# Substitutions in an antibody Fv against a bacterial acyl-CoA thioester hydrolase

The target was a bacterial acyl-CoA thioester hydrolase, and the binder was an antibody Fv. All structures and binding effects described here were computed, and none was measured.

Target sequence: MEIWKHKIQYYETDKMGVTHHSNYIRWMEEARVDFMEKIGWSYTVLEENGIISPVTSIECKYVAGTTFAETISVETTIEELKNVKVRINYVMKNEEGKIVCKGASEHCFLDSNGTFISIAKKFPGFYEALSRSMEKED

Starting Fv: VH: QVQLQESGPGLVKPSETLSLTCTVSGFSVTSYYLHWVRQAPGKGLEWLGVIRRSGSTSYNTPFTSRLTISVDTSKNQFSLKLSSVTAADTAVYYCARERSFAFDHWGQGTLVTVSS VL: EIVLTQSPDFQSVTPKEKVTITCRASQSVSELLHWYQQKPDQSPKLLIKHAKTLESGIPSRFSGSGSGTDFTLTINSLEAEDAATYYCQQSYSYPLTFGQGTKLEIK

Predicted structure:
């Protein structure tokens, strides 16, 4: 589990002073970028190795509202890892530890020709880092 | 509760094989990366190796020719075998579970003495 | 192989003082550095994961900081039960390695 923190900005709120729902998706991306960097496989490293990882789906469940100047913590984990795809889980909490949003994204792995690649076979170090990032509930 | 427990002989003769078993409860041996770590008397911690969820292994360089880590899914156990032991292999041996890169649960440790 | 060097090797400390232990890695380990406490005749216990995240059930007087090569474990108000040996450990690359340990004793 990797944690990324974000202080909510004024421009992220709507006319009612509440965080616009689209920003939670942007925060998932920022948390994912941070997560990939921390495990040693940044998107820059992926690009250097010819790995393209498009988003194939995004899910958000909005649990509670947030507003300007609040700080949220985004907890990123690998929920499921397959040969050619990964499912990533995001739990967003306020400063009190209360869940405000639950998210998920799915990604596949392609080479520069758009062909699916098995990261377990072609990039075992990347597969290892993702596998070690998986958490199981006790 | 998550628990790990090492078991095996406390005394092993030189040149023989040290054999230990880690019995786990509260989780499946197939769901986590599982490690062996040892500590010589009065010394620091030394990582020996890992068995992955897939059953594949990686060993610390000095042990690649002597160490075997294996899993028994039916008994929910994983094991260490260290061949051709010497007095330098006298240590407390720990099994440990990895969760998100860190060793979140450890066994109590078992002392193995290599002596004639 | 990534070498972790702790400082100091040993420290004698009075209760309620602030204690700082450092861990220096021979190359970057990102934030994949963890701290363990080992009391005499006990197994190691995870205190801090990912450089600065406190493990569940660990007292808040423990904190961690750092990234890359330089890491710090802090005990803000030492208690007698904190007498132990402390180890840093990196999980960035195989082989996994530990620091040599820092022994804390109570005066």
């Amino acid at each position: 589990m990797e944690i990324w923190k974000h202080k909510i900005q004024y421009y992220e709120t709507d006319k009612m002073g509440v965080t616009h729902h689209s920003n939670y998706i942007r925060w998932m991306e920022e948390a994912r970028v941070d997560f990939m960097e921390k495990i040693g496989w940044s998107y820059t490293v992926l690009e250097e190795n010819g790995i393209i990882s498009p988003v194939t789906s995004i899910e958000c469940k909005y649990v509670a509202g947030t507003t300007f100047a609040e700080t949220i913590s985004v907890e990123t984990t690998i929920e499921e890892l397959k040969n050619v795809k990964v499912r990533i889980n995001y739990v967003m909490k306020n400063e009190e530890g209360k869940i405000v949003c639950k998210g998920a994204s799915e990604h596949c792995f392609l080479d520069s020709n758009g062909t699916f690649i098995s990261i377990a076979k072609k990039f075992p170090g990347f597969y290892e880092a993702l596998s070690r990032s998986m958490e199981k509930e006790d | 509760q998550v628990q790990l427990q090492e078991s095996g002989p406390g005394l092993v003769k030189p040149s023989e094989t040290l054999s230990l078993t880690c019995t786990v409860s509260g989780f499946s041996v197939t769901s986590y990366y599982l490690h062996w770590v040892r500590q010589a008397p009065g010394k620091g911690l030394e990582w020996l190796g890992v068995i992955r969820r897939s059953g594949s292994t990686s060993y610390n360089t000095p042990f690649t020719s002597r160490l075997t880590i294996s899993v028994d899914t039916s008994k929910n156990q994983f094991s260490l075998k260290l061949s051709s032991v010497t007095a330098a292999d006298t240590a407390v041996y720990y099994c440990a579970r990895e969760r998100s890169f860190a060793f979140d649960h450890w066994g109590q440790g078992t002392l193995v003495t290599v002596s004639s | 192989e990534i070498v972790l060097t702790q400082s100091p090797d040993f420290q004698s400390v009075t209760p309620k003082e602030k204690v700082t232990i450092t861990c220096r890695a021979s190359q970057s380990v990102s934030e994949l550095l963890h701290w363990y406490q080992q009391k005499p005749d006990q197994s190691p216990k995870l205190l801090i994961k990912h450089a600065k995240t406190l493990e569940s059930g660990i007292p808040s007087r423990f904190s961690g900081s750092g990234s890359g090569t330089d890491f710090t474990l802090t005990i803000n108000s030492l208690e007698a039960e904190d007498a132990a040996t402390y180890y840093c450990q990196q999980s960035y690359s195989y082989p996994l390695t530990f620091g040599q340990g820092t022994k804390l004793e109570i005066k």

The site comprised the target's N-terminal Met1 and Glu2, a helix and loop from Glu37 to Trp41, and a helical stretch from Glu128 to Ser133 leading into the acidic tail, Glu135 to Asp138.

Binder residues carry the prefix H: (heavy chain) or L: (light chain), and target residues have none. Numbering is sequential along each chain. Each mutant was made from, and compared with, the best design up to that point, called the working design.

## H:Y33F

With H:Y33F, the binder was predicted to bind far less readily, and the substitution was dropped. H:Tyr33 in CDR-H1 had hydrogen-bonded to Glu128 and Ser131 while lying against them and Arg132. The mutant could not be placed reliably on the target. Since phenylalanine keeps the ring and lacks only the hydroxyl, that polar group probably mattered.

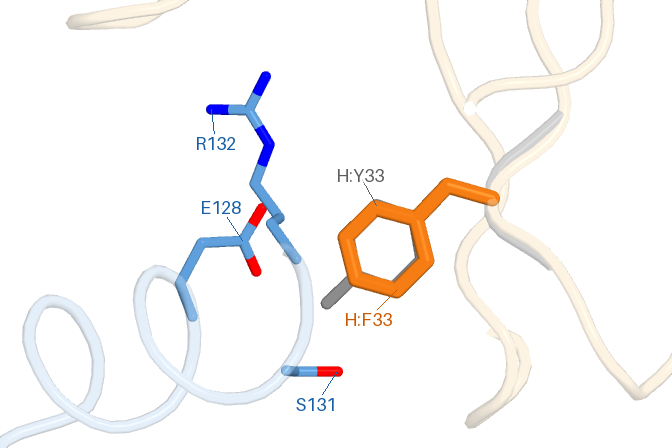
H:Y33F laid onto the earlier pose near Glu128, Ser131 and Arg132, with the old side chain gray, the new one orange and target residues blue. Each close-up shows one of several predicted models, with close polar atoms joined by dashes; the text follows the consensus of the predictions, so the two can differ.

## H:R99S

H:R99S made the modelled binder far less sticky toward the target and was not kept. H:Arg99 in CDR-H3 had formed salt bridges with Glu135 and Asp138, and no dependable binding arrangement emerged with serine. So short a side chain probably could not reach the tail.

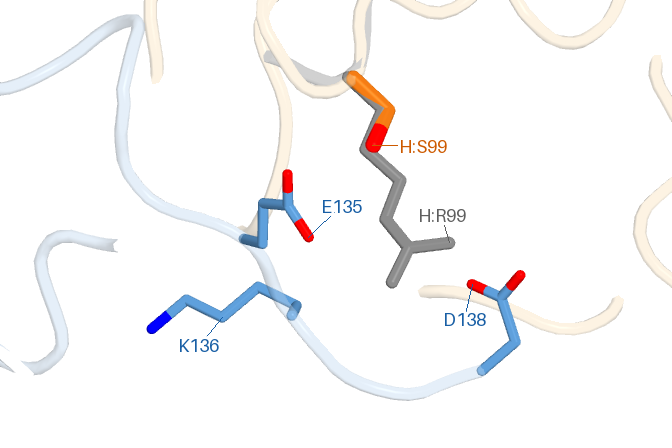
H:R99S laid onto the earlier pose, with Glu135, Lys136 and Asp138.

## H:R52N

The binder carrying H:R52N was predicted to fall far behind the working design, which stayed unchanged. H:Arg52 in CDR-H2 had rested against Glu128 and formed a salt bridge with it. The mutant's placement was uncertain, but asparagine, shorter and neutral, presumably could not replace that pairing.

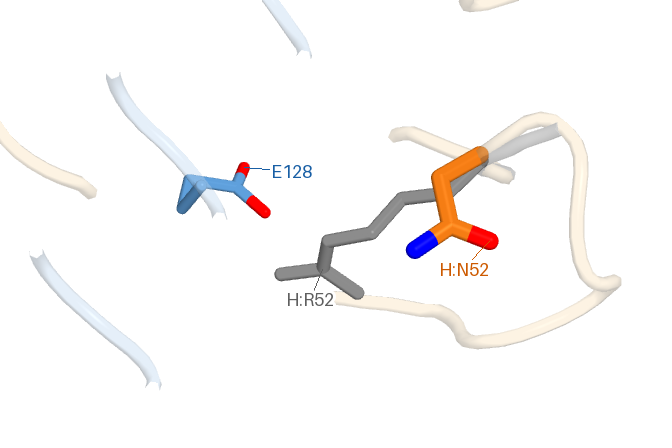
H:R52N laid onto the earlier pose beside Glu128.

## H:Y32R/L:K52T/L:Y92R

With H:Y32R/L:K52T/L:Y92R, the binder was expected to bind more readily, and it became the working design. In CDR-H1, H:Arg32 kept the tyrosine's hydrogen bond to the Lys136 backbone and replaced its hydrogen bond to Asp138 with a salt bridge. In CDR-L3, L:Arg92 still lay against Gly40, adding a hydrogen bond to that backbone and contact with Trp41. Neither residue at L:52 in CDR-L2 engaged the target steadily.

Elsewhere, H:Phe27 replaced H:Val2 against Asp138, and H:Tyr33 lost its contacts with Glu128. Either arginine may have helped, but the gain could not be assigned to one substitution.

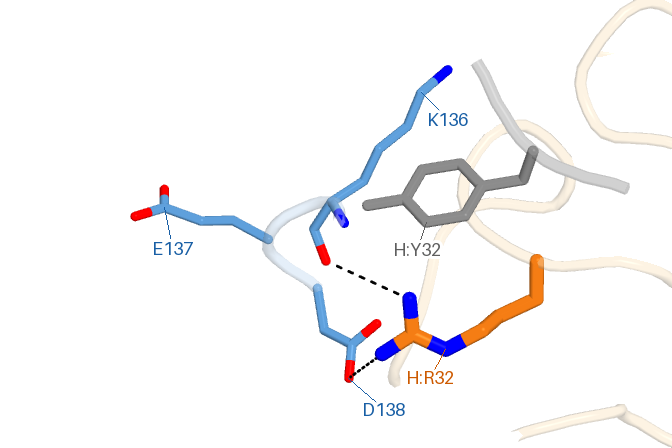
H:Y32R with Lys136, Glu137 and Asp138.

## H:F27H/H:T30Q/H:E98Y

H:F27H/H:T30Q/H:E98Y left the binder far less sticky in the prediction and was discarded. In CDR-H1, H:Phe27 had touched Asp138, while H:Thr30 had no stable partner. H:Glu98 in CDR-H3 had formed a salt bridge with Arg132. The mutant had no trustworthy placement. Removing that charge pair was a plausible cause, though it was not tested alone.

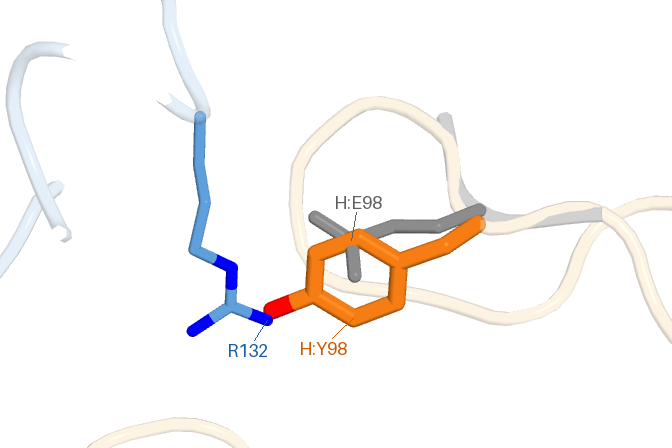
H:E98Y laid onto the earlier pose beside Arg132.

## L:Y94R

The L:Y94R mutant greatly underperformed the working design in computed binding and was set aside. L:Tyr94 in CDR-L3 had leaned on Glu128 and hydrogen-bonded to it. Arginine might seem a natural partner for glutamate, yet no convincing complex resulted. The ring's fit may have mattered, especially as H:Arg52 already supplied a countercharge to Glu128.

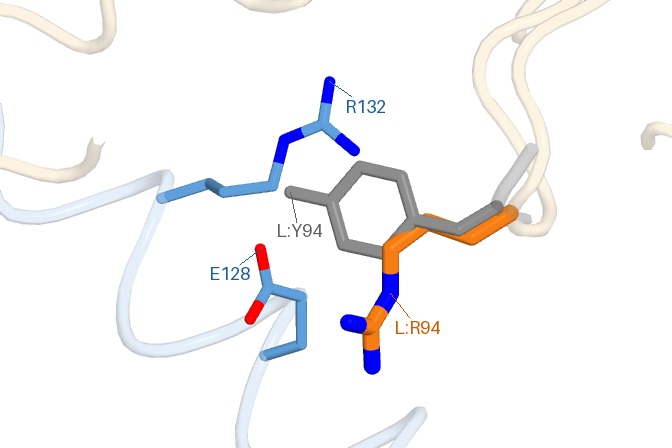
L:Y94R with Glu128 and Arg132.

## H:S31R/H:R52S/H:S100D

With H:S31R/H:R52S/H:S100D, the binder was predicted to bind much less readily, and nothing was carried forward. H:Ser52 lost the arginine's salt bridge to Glu128, and H:31 in CDR-H1 only grazed the tail before and after. In CDR-H3, H:Ser100 had brushed Met1 and Glu2. H:Asp100 hydrogen-bonded to the Met1 backbone and pressed against Glu135, but put a negative charge near both Glu2 and Glu135.

Repulsion and the lost bridge probably outweighed gains elsewhere, which included a salt bridge from H:Arg99 to Glu135.

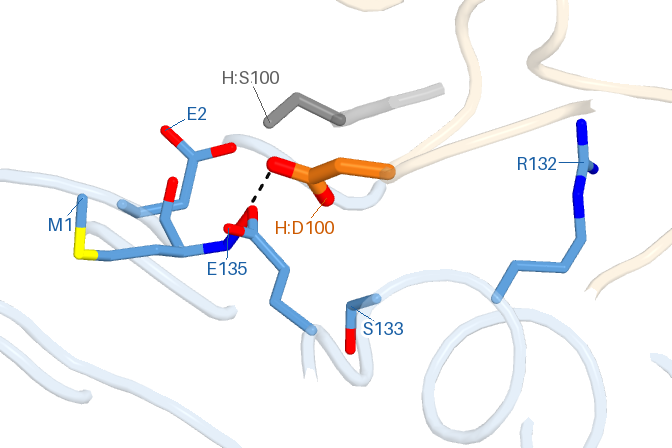
H:S100D with Met1, Glu2, Arg132, Ser133 and Glu135.

## H:S100K

H:S100K rendered the modelled binder stickier and joined the working design. Where serine had only skimmed Met1 and Glu2, H:Lys100 hydrogen-bonded through its own backbone to Glu135, and neighbouring H:Phe101 gained contact with Ser133. A positive side chain plausibly suited these acidic surroundings, although the lysine formed no salt bridge.

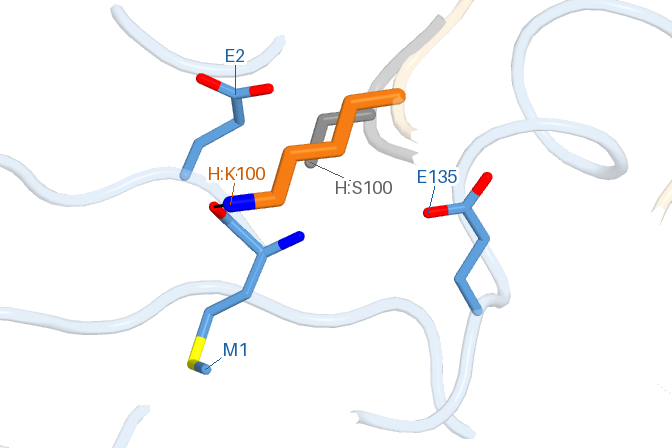
H:S100K with Met1, Glu2 and Glu135.

## H:R52D/H:R53S/L:S30D

The binder carrying H:R52D/H:R53S/L:S30D was predicted to bind far worse than the working design and was rejected. In CDR-H2, H:Arg52 had paired with Glu128, and H:Arg53 had hydrogen-bonded to the backbones of Ser131 and Met134. L:Ser30 in CDR-L1 had been at the fringe, near Glu37 and Gly40.

The new contacts could not be determined with confidence. Removing arginines and adding aspartates probably clashed with a largely acidic site, particularly opposite Glu128.

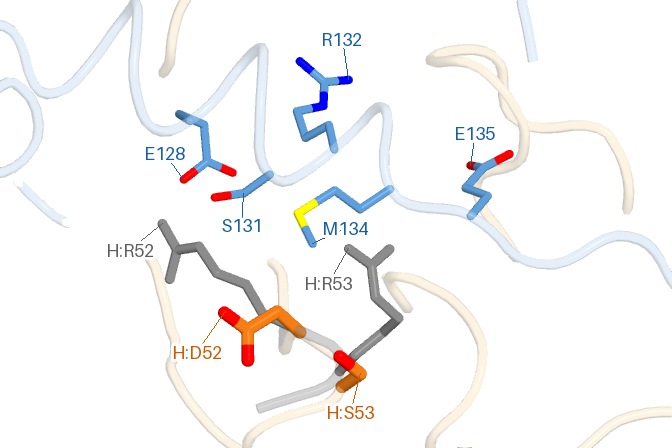
H:R52D/H:R53S laid onto the earlier pose, with Glu128, Ser131, Arg132, Met134 and Glu135.

## H:R99F

With H:R99F, the binder was expected to bind more readily, and the substitution was adopted. By this stage H:Arg99 was paired with Glu137. Phenylalanine gave up that salt bridge and lay along Glu135, Lys136 and Glu137. H:Arg53 also gained a hydrogen bond to Ser131 and a salt bridge to Glu135, and H:Tyr33 again touched Glu128.

Together with the serine result in the starting design, this suggested that H:99 needed bulk more than charge. Even charged residues offer backbone and methylene groups for a ring to rest on.

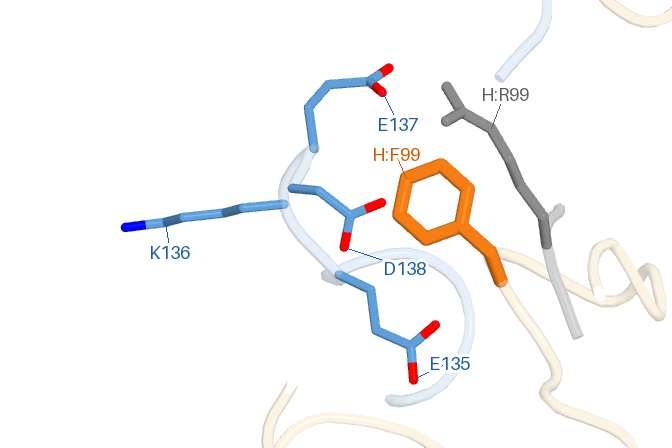
H:R99F with Glu135, Lys136, Glu137 and Asp138.

## H:K100A

H:K100A made the binder far less sticky in the prediction, so lysine stayed. In the working design, H:Lys100 lay against Ser133 and Glu135 and was hydrogen-bonded to the latter. Alanine made no lasting contact. The salt bridges from H:Arg32 and H:Arg97 to Asp138 also disappeared, as did the contact of H:Phe99 with Lys136. The lysine therefore seemed to help position the tail for other binder residues.

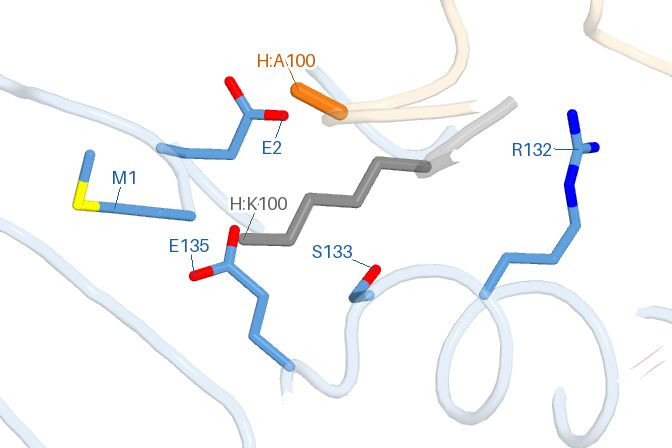
H:K100A with Met1, Glu2, Arg132, Ser133 and Glu135.

## H:F101W

The H:F101W mutant underperformed the working design in computed binding and was not retained. H:Phe101 in CDR-H3 had nestled among Met1, Ile39, Ala129, Arg132 and Ser133, where the segments of the site met. Tryptophan lost Met1 and Ser133, and both H:Tyr33 and H:Arg53 lost hydrogen bonds to Ser131. The larger ring probably shifted the fit, at a cost that a new salt bridge from H:Lys100 to Glu137 did not offset.

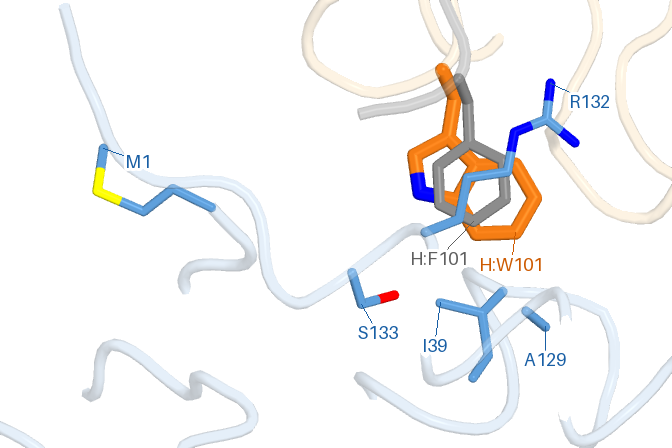
H:F101W with Met1, Ile39, Ala129, Arg132 and Ser133.

## H:F99R/L:E31Q/L:R92Y

With H:F99R/L:E31Q/L:R92Y, the binder was predicted to bind less readily, and the working design stood. Restoring H:Arg99 traded ring packing for salt bridges to Glu137 and Asp138. In CDR-L1, L:Gln31 lost the glutamate's contact with Lys38. L:Tyr92 stayed against Gly40 but lacked the hydrogen bond to its backbone. The result agreed with the earlier preference for phenylalanine at H:99, though the light-chain changes may also have contributed.

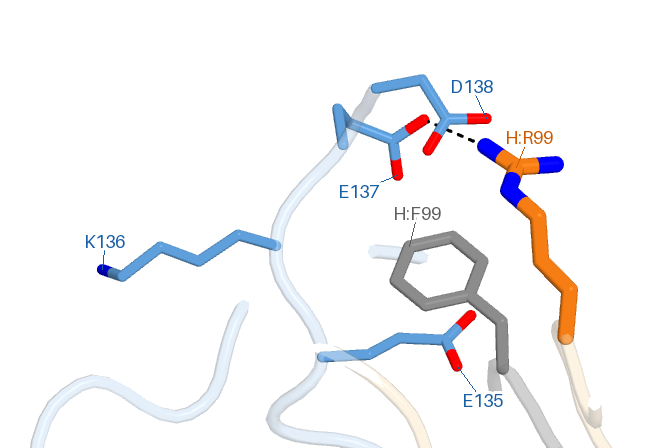
H:F99R with Glu135, Lys136, Glu137 and Asp138.

## H:R32L

H:R32L left the modelled binder less sticky and was dropped. Leucine touched Glu135 but could make neither the arginine's hydrogen bond to the Lys136 backbone nor its salt bridge to Asp138. H:Lys100 also lost its bond to the Glu135 backbone, and H:Glu98 came close to the like charge of Glu135. This position appeared to favour a side chain able to donate hydrogen bonds to the tail.

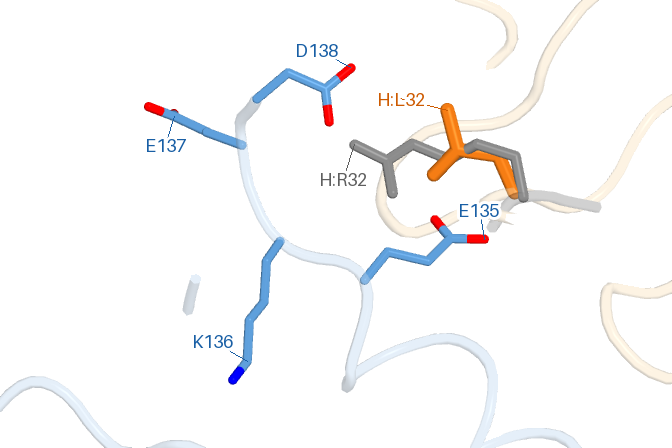
H:R32L with Glu135, Lys136, Glu137 and Asp138.

## H:F99Y

The binder carrying H:F99Y roughly matched the working design in predicted binding, and phenylalanine was retained. Tyrosine covered the same stretch from Glu135 to Glu137 and added a hydrogen bond to the Glu137 backbone. That bond brought no clear benefit, suggesting that the shared ring did most of the work.

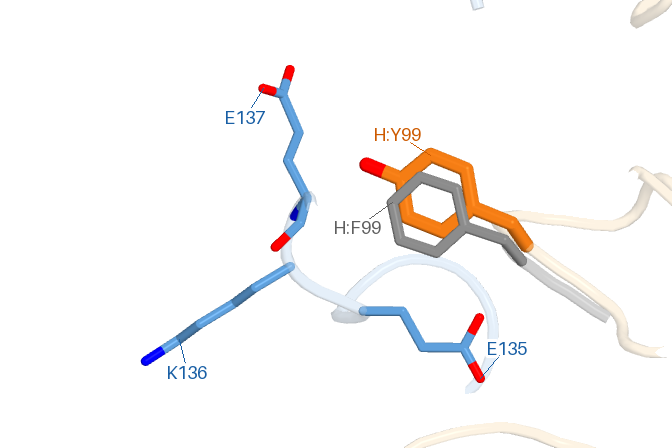
H:F99Y with Glu135, Lys136 and Glu137.

## H:E98N/H:K100N/L:T53K

With H:E98N/H:K100N/L:T53K, the binder was expected to bind far less readily, and the set was discarded. H:Glu98 had paired with Arg132, H:Lys100 had held Ser133 and Glu135, and L:Thr53 in CDR-L2 had scarcely reached Glu2. The mutant's binding geometry remained unresolved. The CDR-H3 changes were the likelier causes, given the contacts at stake, but their effects could not be separated.

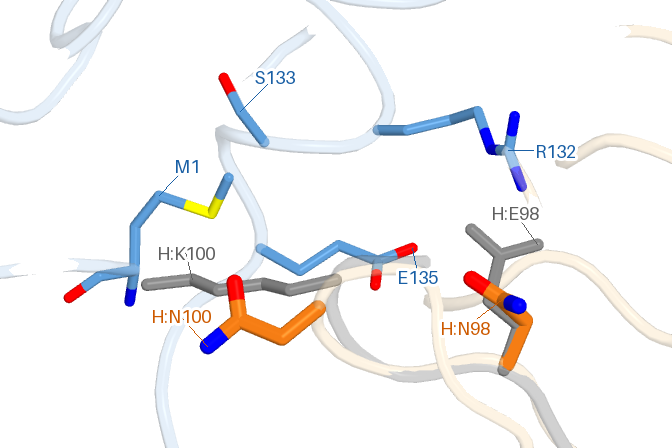
H:E98N/H:K100N laid onto the earlier pose, with Met1, Arg132, Ser133 and Glu135.

## H:S31R/H:R52K/L:S91Q

H:S31R/H:R52K/L:S91Q rendered the binder far less sticky in the prediction and was not adopted. H:Lys52 kept a positive charge but lost the arginine's hold on Glu128. In CDR-L3, L:Gln91 lost the hydrogen bond that the serine's backbone had made to Arg132. H:31 remained marginal, near Glu135.

H:Tyr33 and H:Arg53 gained bonds to Glu128 and lost bonds to Ser131, L:Leu32 left Ile39, and L:Glu31 approached the like-charged Asp34. The interface seemed to have shifted, with no single substitution identifiable as the cause.

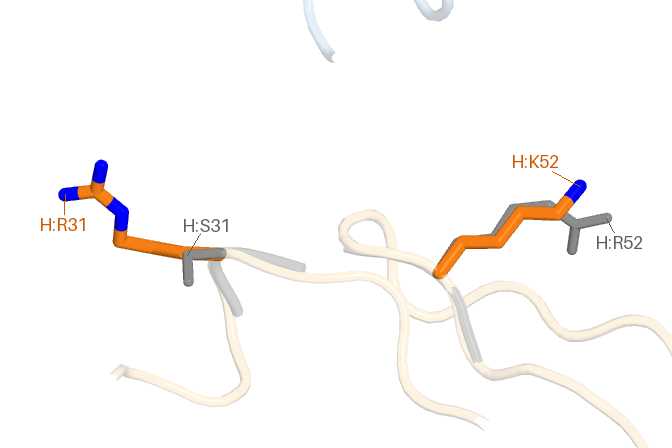
H:S31R/H:R52K with the old binder laid onto the new pose and no target residue close enough to draw.

## The final design

The best design overall carried H:Y32R/H:R99F/H:S100K/L:K52T/L:Y92R. It was predicted to bind far better than the starting Fv, and its interface was modelled with confidence.

Final Fv: VH: QVQLQESGPGLVKPSETLSLTCTVSGFSVTSRYLHWVRQAPGKGLEWLGVIRRSGSTSYNTPFTSRLTISVDTSKNQFSLKLSSVTAADTAVYYCAREFKFAFDHWGQGTLVTVSS VL: EIVLTQSPDFQSVTPKEKVTITCRASQSVSELLHWYQQKPDQSPKLLIKHATTLESGIPSRFSGSGSGTDFTLTINSLEAEDAATYYCQQSRSYPLTFGQGTKLEIK

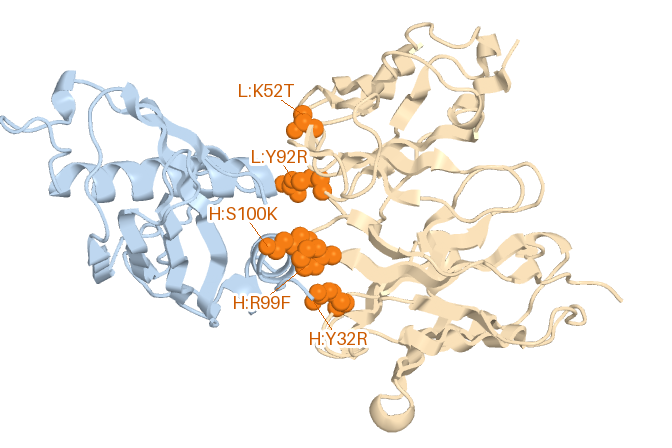
The final complex, with the target pale blue, the binder pale orange and side chains that differ from the start as orange spheres.

## What the predictions favoured

Along the target's acidic tail, the predictions favoured positive charge combined with aromatic packing. Arginines at H:32 and H:97 paired with Asp138, lysine at H:100 lay against Ser133 and Glu135, and phenylalanine or tyrosine at H:99 covered Glu135 to Glu137.

On the adjoining helix, they favoured the original residues: H:Arg52 and L:Tyr94 at Glu128, H:Tyr33 and H:Arg53 at Ser131, and H:Glu98 and L:Ser91 at Arg132. H:Phe101 fitted between that helix, Met1 and Ile39, while L:Arg92 reached the Gly40 backbone. Support for H:53, H:98, L:91 and L:92 came only from contacts and combined substitutions, and H:97 was never varied.

The predictions argued against small side chains at H:99 or H:100, leucine at H:32, a larger ring at H:101, arginine at L:94, removing the H:Tyr33 hydroxyl and replacing H:Arg52. Combined mutants also cautioned against acidic residues facing Glu2, Glu128 or Glu135. An extra salt bridge or hydrogen bond did not by itself ensure better predicted binding, which also seemed to depend on preserving the surrounding fit.